Designing a nanobody against human MPRIP

The target is a segment of human myosin phosphatase Rho-interacting protein (MPRIP): KPIYGGWLLLAPDGTDFDNPVHRSRKWQRRFFILYEHGLLRYALDEMPTTLPQGTINMNQCTDVVDGEGRTGQKFSLCILTPEKEHFIRAETKEIVSGWLEMLMVYPR

The starting binder is a 124-residue nanobody: EVQLVESGGGLVQPGGSLRLSCAASGFTFSDYAMAWYRQAPGKGRELVARIYSGGSTSYADSVKGRFTISRDNAKNTLYLQMNSLRPEDTAVYYCAAKLYYGRIPYTESAYDYWGQGTLVTVSS

Here is the predicted structure of the unmutated complex.
């Protein structure tokens, strides 16, 4: 069952903010849906039936931290999993705060 | 700052047509669901039509077949074509945008931003 959703900007897969070439990459606007079983999926529009562009298994998440130091962008979060780091950014502080509250329960 | 400004309301005879417009600014218009609501005197606000960012639409039963919601993403404008107007369509019509979805179920949550409204009066 979906429990939370909204538009976010997602850094391209494999972005390393310590690499200056990667810092110029354009962030991708995606609609994120968090499901009650811990799947965080994102897609090109807000319809739940739209084929997702990707997923993040929050049950494997090791940390969710403020992203500004890593990304240089306000209202950003870093979601850490064993496979990779995911960077998301919201349009406002209110939006990112709501997402942090929903996501911070997963890290072990 | 998010702004939604409706226009196109007026007085029209039963059976007539009107086209409402809503000019949007302050957000990436093409990424968000938009809707028209209306409020008749002495009544609560009701959904008239909704259009998702991908173009899918839904309508209240009372307007199906008579009203058409559309959007022009290049002009950041939402439209409502109203045909075969009836006296019971008399209302203030509001443009709405859903920028933050938050907790689900998504559908009947209040929209995040609303326009000021434009009055449609259907009477002979």
């Amino acid at each position: 069952k979906p429990i939370y959703g909204g538009w976010l900007l997602l850094a391209p897969d494999g972005t390393d903010f310590d690499n200056p070439v990667h810092r110029s990459r354009k962030w991708q606007r995606r609609f994120f849906i968090l499901y009650e079983h811990g799947l965080l999926r994102y897609a090109l529009d807000e319809m739940p039936t739209t084929l997702p562009q990707g997923t993040i298994n929050m049950n494997q998440c090791t940390d969710v931290v403020d992203g500004e130091g890593r990304t240089g962008q306000k209202f950003s979060l870093c979601i850490l999993t064993p496979e990779k780091e995911h960077f998301i950014r919201a349009e406002t502080k209110e939006i990112v705060s709501g997402w942090l509250e929903m996501l911070m329960v997963y890290p072990r | 700052e998010v702004q939604l400004v409706e226009s196109g309301g007026g007085l029209v005879q039963p059976g007539g047509s009107l086209r409402l417009s809503c000019a949007a600014s302050g957000f990436t218009f093409s990424d968000y669901a938009m809707a028209w609501y209306r409020q008749a005197p002495g009544k609560g606000r009701e959904l008239v039509a909704r259009i998702y960012s991908g173009g899918s639409t839904s309508y209240a039963d009372s307007v199906k077949g008579r009203f058409t919601i559309s959007r022009d993403n290049a002009k950041n404008t939402l439209y409502l074509q109203m045909n075969s107007l009836r006296p019971e369509d008399t209302a203030v019509y509001y443009c709405a945008a859903k920028l933050y979805y938050g907790r689900i179920p998504y559908t009947e949550s209040a929209y995040d931003y609303w326009g000021q409204g434009t009055l449609v009066t259907v009477s002979s």

The site on MPRIP spans strand residues Ile3 to Trp7, Arg29, Phe31 and Ile33, loop residues Pro2, Asp45 to Pro48 and Glu91, and Ile95 in a helix. Every structure and binding effect described here comes from computation, not experiment.

Each candidate makes replacements in the best design so far, called the reference, and is compared with it. Numbering is sequential along each chain and follows no antibody scheme.

Candidate 1. Thr28Arg, Ser58Tyr and Pro105Asp alter the binding loops CDR1, CDR2 and CDR3, respectively. The starting nanobody has no reliable pose, so its contacts are unknown. The calculation favors the trio, which becomes the reference. The pose remains uncertain, leaving the gain unexplained.

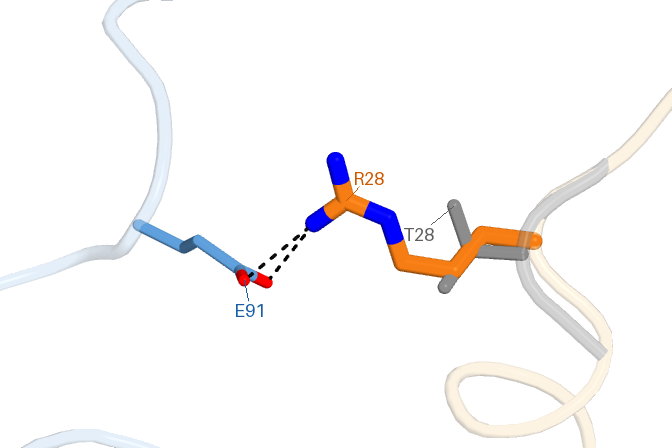
Thr28Arg near target Glu91, with the old binder laid onto the new pose, the old side chain gray, the new one orange and the target's residues blue. Here and below, any dashes link polar atoms that lie close in one sampled model; the text follows the consensus of the predictions, so the two can differ.

Candidate 2. Arg28Thr, Ser30Asp and Asp31Arg rearrange the charges of CDR1, whose contacts are undefined. They are predicted to diminish binding and are dropped. No dependable pose emerges to show why.

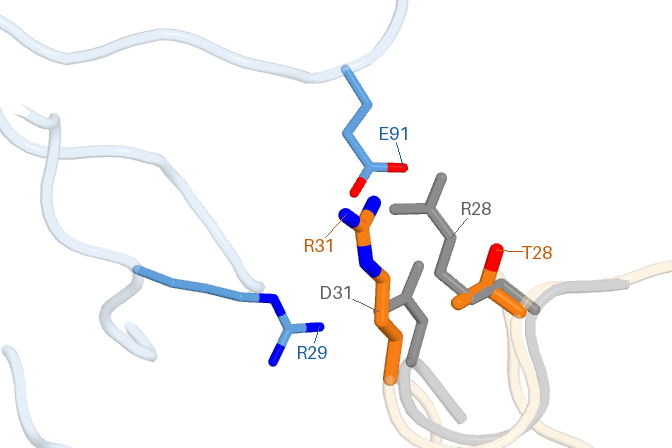
Asp31Arg and Arg28Thr near target Arg29 and Glu91, with the old binder laid onto the new pose.

Candidate 3. Ser56Val in CDR2 and Arg103Ile in CDR3 swap polar residues with no known partners for hydrophobic ones. The pair is disfavored by the calculation, and the reference stands. Again, the placement is too uncertain to interpret.

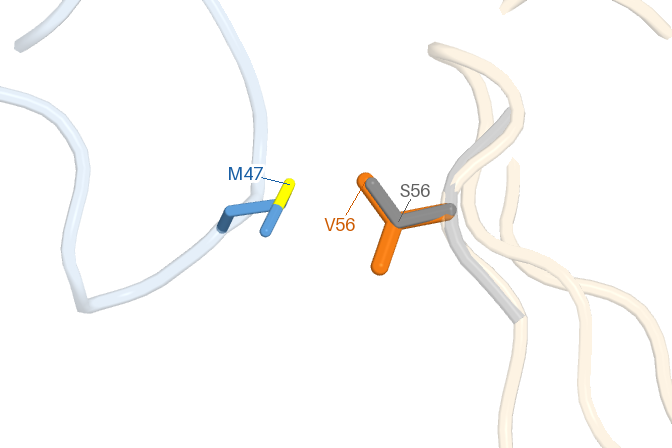
Ser56Val near target Met47, with the old binder laid onto the new pose.

Candidate 4. Leu99Tyr and Tyr101Arg change two CDR3 residues whose contacts are likewise unresolved. They are predicted to boost binding greatly, and both are kept. The nanobody now has a defined pose, with Tyr99 resting against target Trp7 and Arg101 grazing target Gly5 and Gly6. Aromatic packing may help, as may a more flexible side chain at 101, but the effects cannot be separated.

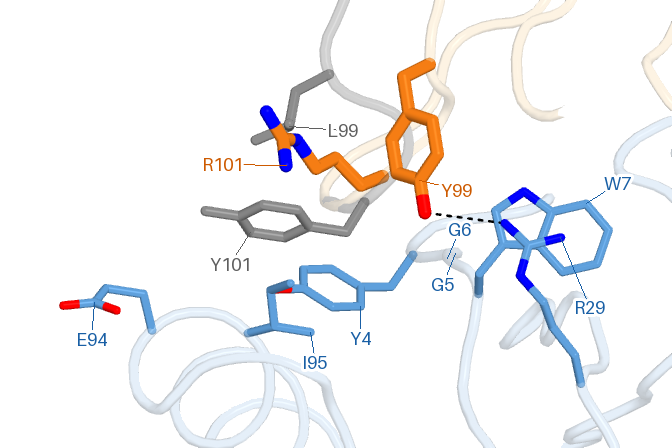
Leu99Tyr and Tyr101Arg with target Tyr4 to Trp7, Arg29, Glu94 and Ile95.

Candidate 5. Arg101Thr and Ile104Val shorten two CDR3 side chains. Arg101 brushes target Gly5 and Gly6, while Ile104 lies against target Pro2, Tyr4 and Gly5. The calculation disfavors the pair, so it is set aside. Thr101 keeps the light contacts and binder Asp31 meets target Arg29, but Val104 no longer reaches Gly5. Valine may be too small for this patch, though losing the arginine could also matter.

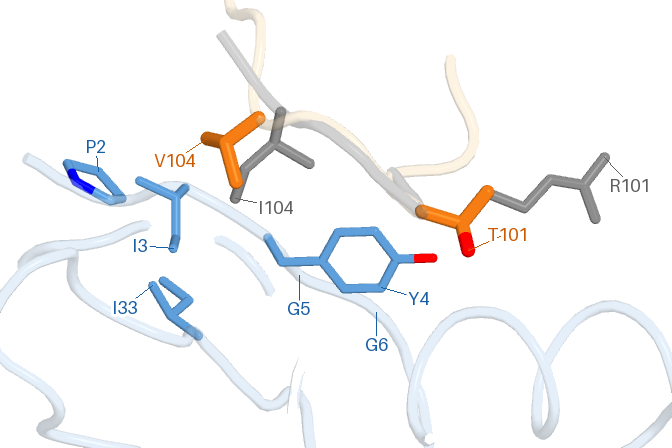
Ile104Val and Arg101Thr with target Pro2 to Gly6 and Ile33.

Candidate 6. Tyr99Leu, Arg101Thr and Tyr111Phe all fall in CDR3. Tyr99 leans on target Trp7, Arg101 skims the two glycines, and Tyr111 has no lasting target contact. Predicted binding diminishes sharply, and the reference stays. The pose dissolves, perhaps because changing 99 and 101 together removes too much support from the loop, although Phe111 may share the blame.

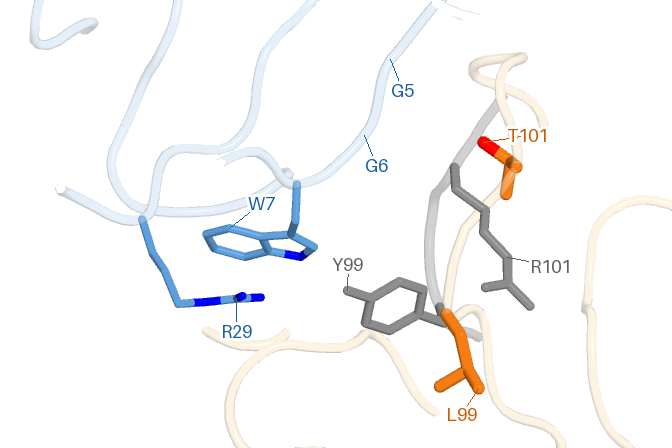
Arg101Thr and Tyr99Leu with target Gly5, Gly6, Trp7 and Arg29.

Candidate 7. Tyr106Phe removes one hydroxyl from CDR3. The tyrosine sits against target Pro2 and Pro48 and hydrogen-bonds to the backbone of target Glu46. This lone replacement is strongly disfavored by the calculation and is discarded. No reliable pose remains. Since phenylalanine keeps the ring, the hydroxyl's hydrogen bond is probably an important anchor.

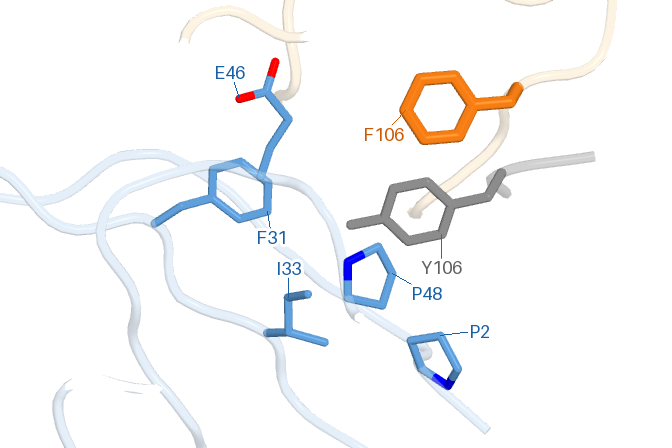
Tyr106Phe with target Pro2, Phe31, Ile33, Glu46 and Pro48.

Candidate 8. Ala33Asn in CDR1 and Ser53Arg in CDR2 enlarge two residues whose backbones hydrogen-bond to target Glu46. Ser53 also bonds to it through its hydroxyl. The pair is predicted to diminish binding greatly and is not kept. The nanobody loses its defined placement, plausibly because larger side chains crowd the glutamate and the serine hydroxyl is gone.

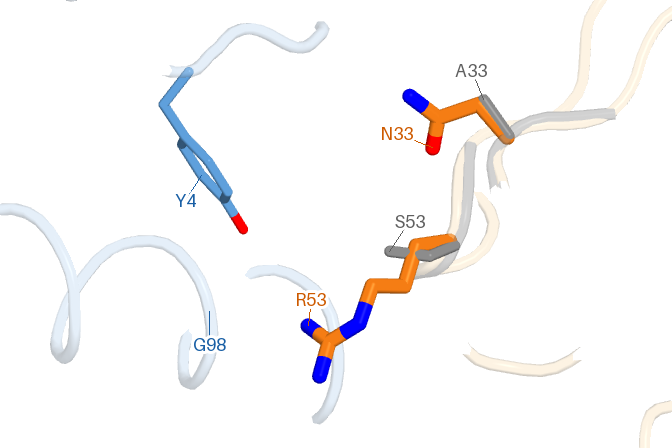
Ser53Arg and Ala33Asn with target Tyr4 and Gly98, the old binder laid onto the new pose.

Candidate 9. Tyr99Leu and Ile104Leu change the CDR3 residues lying on target Trp7 and on target Pro2, Tyr4 and Gly5, respectively. The calculation favors this candidate, making it the reference. Leu104 trades Pro2 for target Ile33, while Leu99 only grazes Trp7. Binder Asp31 now packs against Trp7 and bonds to it through its own backbone, and binder Arg28 meets target Arg29. Binder Ser56 and Arg103 let go of target Asp45 and Tyr4. Leucine's shape may suit 104, or CDR1 may take over at Trp7. Either way, a ring at 99 appears dispensable here.

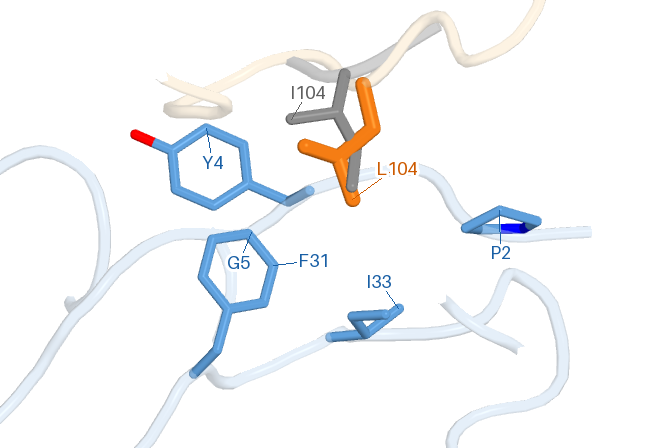
Ile104Leu with target Pro2, Tyr4, Gly5, Phe31 and Ile33.

Candidate 10. Ala33Val, Leu104Ile and Ser109Gly come together. The Ala33 backbone bonds to target Glu46, Leu104 touches target Tyr4, Gly5 and Ile33, and Ser109 in CDR3 has no steady partner. Predicted binding is about the same, so the reference holds. Val33 packs against Glu46 without the hydrogen bond, and Ile104 exchanges Ile33 for Pro2. Contacts also shift in CDR1 and CDR2, and gains may simply offset losses.

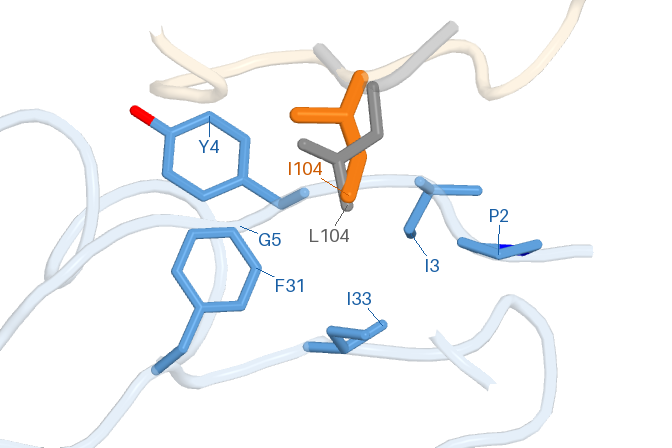
Leu104Ile with target Pro2 to Gly5, Phe31 and Ile33.

Candidate 11. Ser30Glu and Ser109Asp add negative charge at positions without steady contacts, while Leu104Ile alters the residue on target Tyr4, Gly5 and Ile33. The calculation shows no real preference, and the reference is retained. Neither acid finds a partner, and Ile104 again takes Pro2 in place of Ile33. CDR2 gains contacts with target Asp45 as binder Arg28 loses its packing on target Arg29, possibly an even trade.

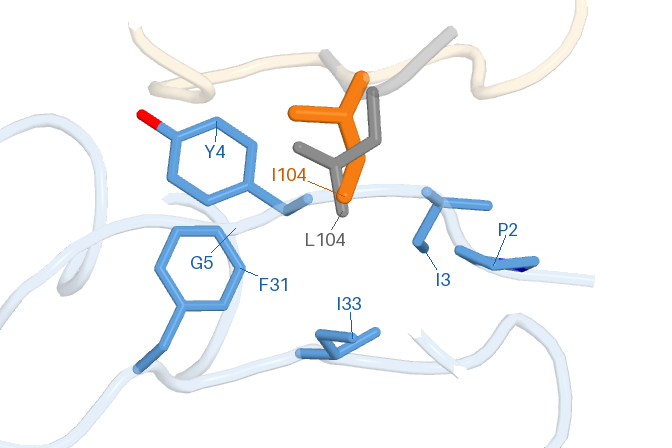
Leu104Ile beside target Pro2 to Gly5, Phe31 and Ile33.

Candidate 12. Ser53Asn, Gly54Thr and Tyr106Met all face the target's acidic loop. Ser53 and Tyr106 hydrogen-bond to its Glu46, and the Gly54 backbone to its Asp45. The set is heavily disfavored by the calculation and goes no further. The pose becomes uncertain. Losing the tyrosine could be enough, given candidate 7, though crowding in CDR2 may contribute.

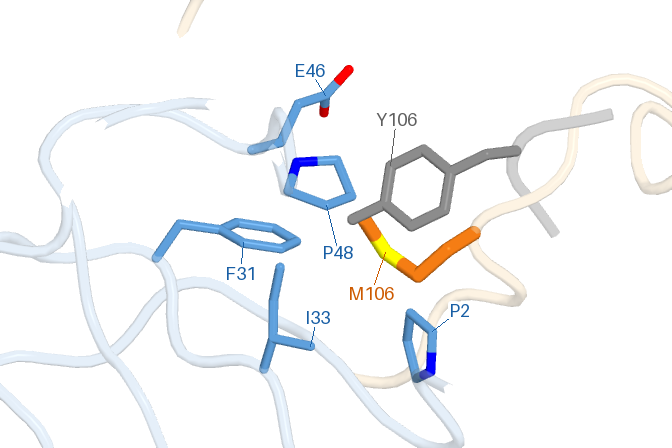
Tyr106Met with target Pro2, Phe31, Ile33, Glu46 and Pro48.

Candidate 13. Ser30His changes a CDR1 residue with no steady partner, and Leu104Ile revisits the contact with target Tyr4, Gly5 and Ile33. Predicted binding hardly moves, and neither is adopted. His30 brushes target Arg29, while Ile104 keeps leucine's partners and adds target Pro2 and a backbone bond with target Ile3. Losses elsewhere, including the bond from binder Gly54 to target Asp45, may cancel the gains.

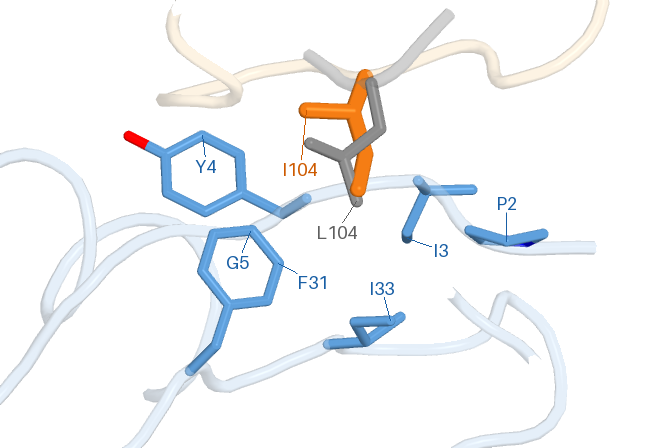
Leu104Ile among target Pro2 to Gly5, Phe31 and Ile33.

Candidate 14. Ala33Thr is paired with Ser109Asp. Ala33 bonds to target Glu46 through its backbone, and Ser109 makes no lasting contact. The pair is predicted to boost binding and becomes the reference. Thr33 now bonds to Glu46 through its side chain, while Asp109 has no steady partner. A small hydroxyl donor suits a carboxylate, making threonine a plausible cause, though it is never tested alone.

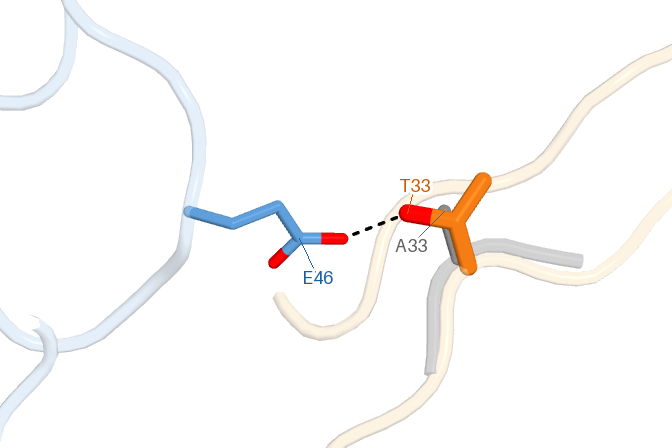
Ala33Thr with target Glu46.

Candidate 15. Leu104Ile, Thr107Lys and Asp109Gly modify CDR3. In this reference, Leu104 lies on target Tyr4, Gly5 and Ile33 and pairs backbones with target Ile3, while the other two lack steady contacts. The calculation disfavors the set, which is dropped. Ile104 gains target Pro2 but loses the Ile3 bond. That loss, or the loop's more positive charge, may be responsible.

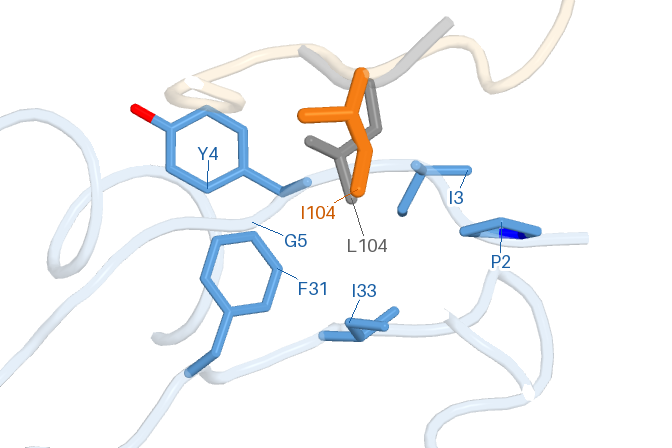
Leu104Ile alongside target Pro2 to Gly5, Phe31 and Ile33.

Candidate 16. Ser30Thr accompanies Leu104Ile and Asp109Gly. Of the old residues, only Leu104 steadily touches the target, at Ile3 to Gly5 and Ile33. The combination is predicted to diminish binding severely, leaving the reference in place. No reliable pose survives, and the contacts do not explain so large a drop.

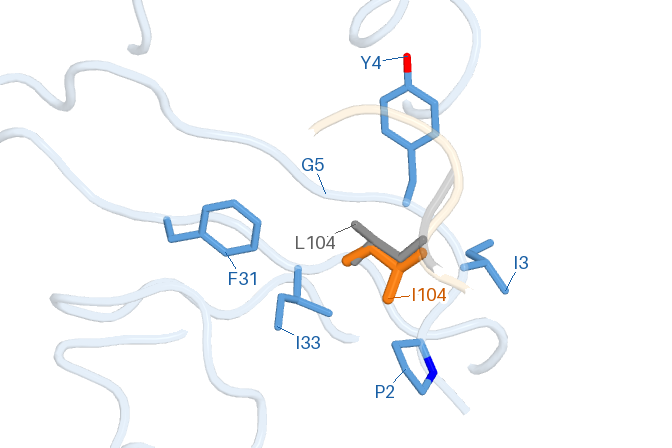
Leu104Ile near target Pro2 to Gly5, Phe31 and Ile33.

The best design overall is candidate 14: EVQLVESGGGLVQPGGSLRLSCAASGFRFSDYTMAWYRQAPGKGRELVARIYSGGSTYYADSVKGRFTISRDNAKNTLYLQMNSLRPEDTAVYYCAAKLYRGRLDYTEDAYDYWGQGTLVTVSS

It carries Thr28Arg, Ala33Thr, Ser58Tyr, Tyr101Arg, Ile104Leu, Pro105Asp and Ser109Asp. The calculation strongly favors it over the start and models its interface with confidence.

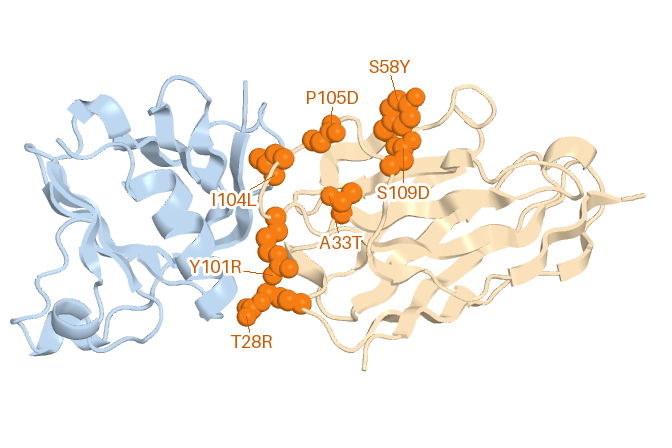
The final complex, with the target pale blue, the binder pale orange and side chains that differ from the start as orange spheres.

The predictions favor a binder that surrounds target Glu46 with hydrogen bonds, using small hydroxyl-bearing residues at 33 and 53 and tyrosine at 106. That tyrosine, which also rests on target Pro2 and Pro48, has the clearest evidence behind it. Binder Tyr52 and Tyr100 add packing around Glu46, though neither is varied.

Along the target's first strand, the favored design pairs the backbones of its Gly102 and Leu104 with target Gly5 and Ile3. Leucine suits 104, with isoleucine comparable in some combinations. Binder Arg101 lies on target Ile95. In CDR1, Arg28 and Asp31 form salt bridges with target Glu91 and Arg29, respectively, and Asp31 also holds target Trp7.

Above all, the predictions argue against removing the Tyr106 hydroxyl. On the less direct evidence of combined replacements, they also disfavor bulkier residues at 53 and 54, rearranged CDR1 charges, threonine at 101, valine at 104, and exchanging Asp109 for glycine alongside Ile104.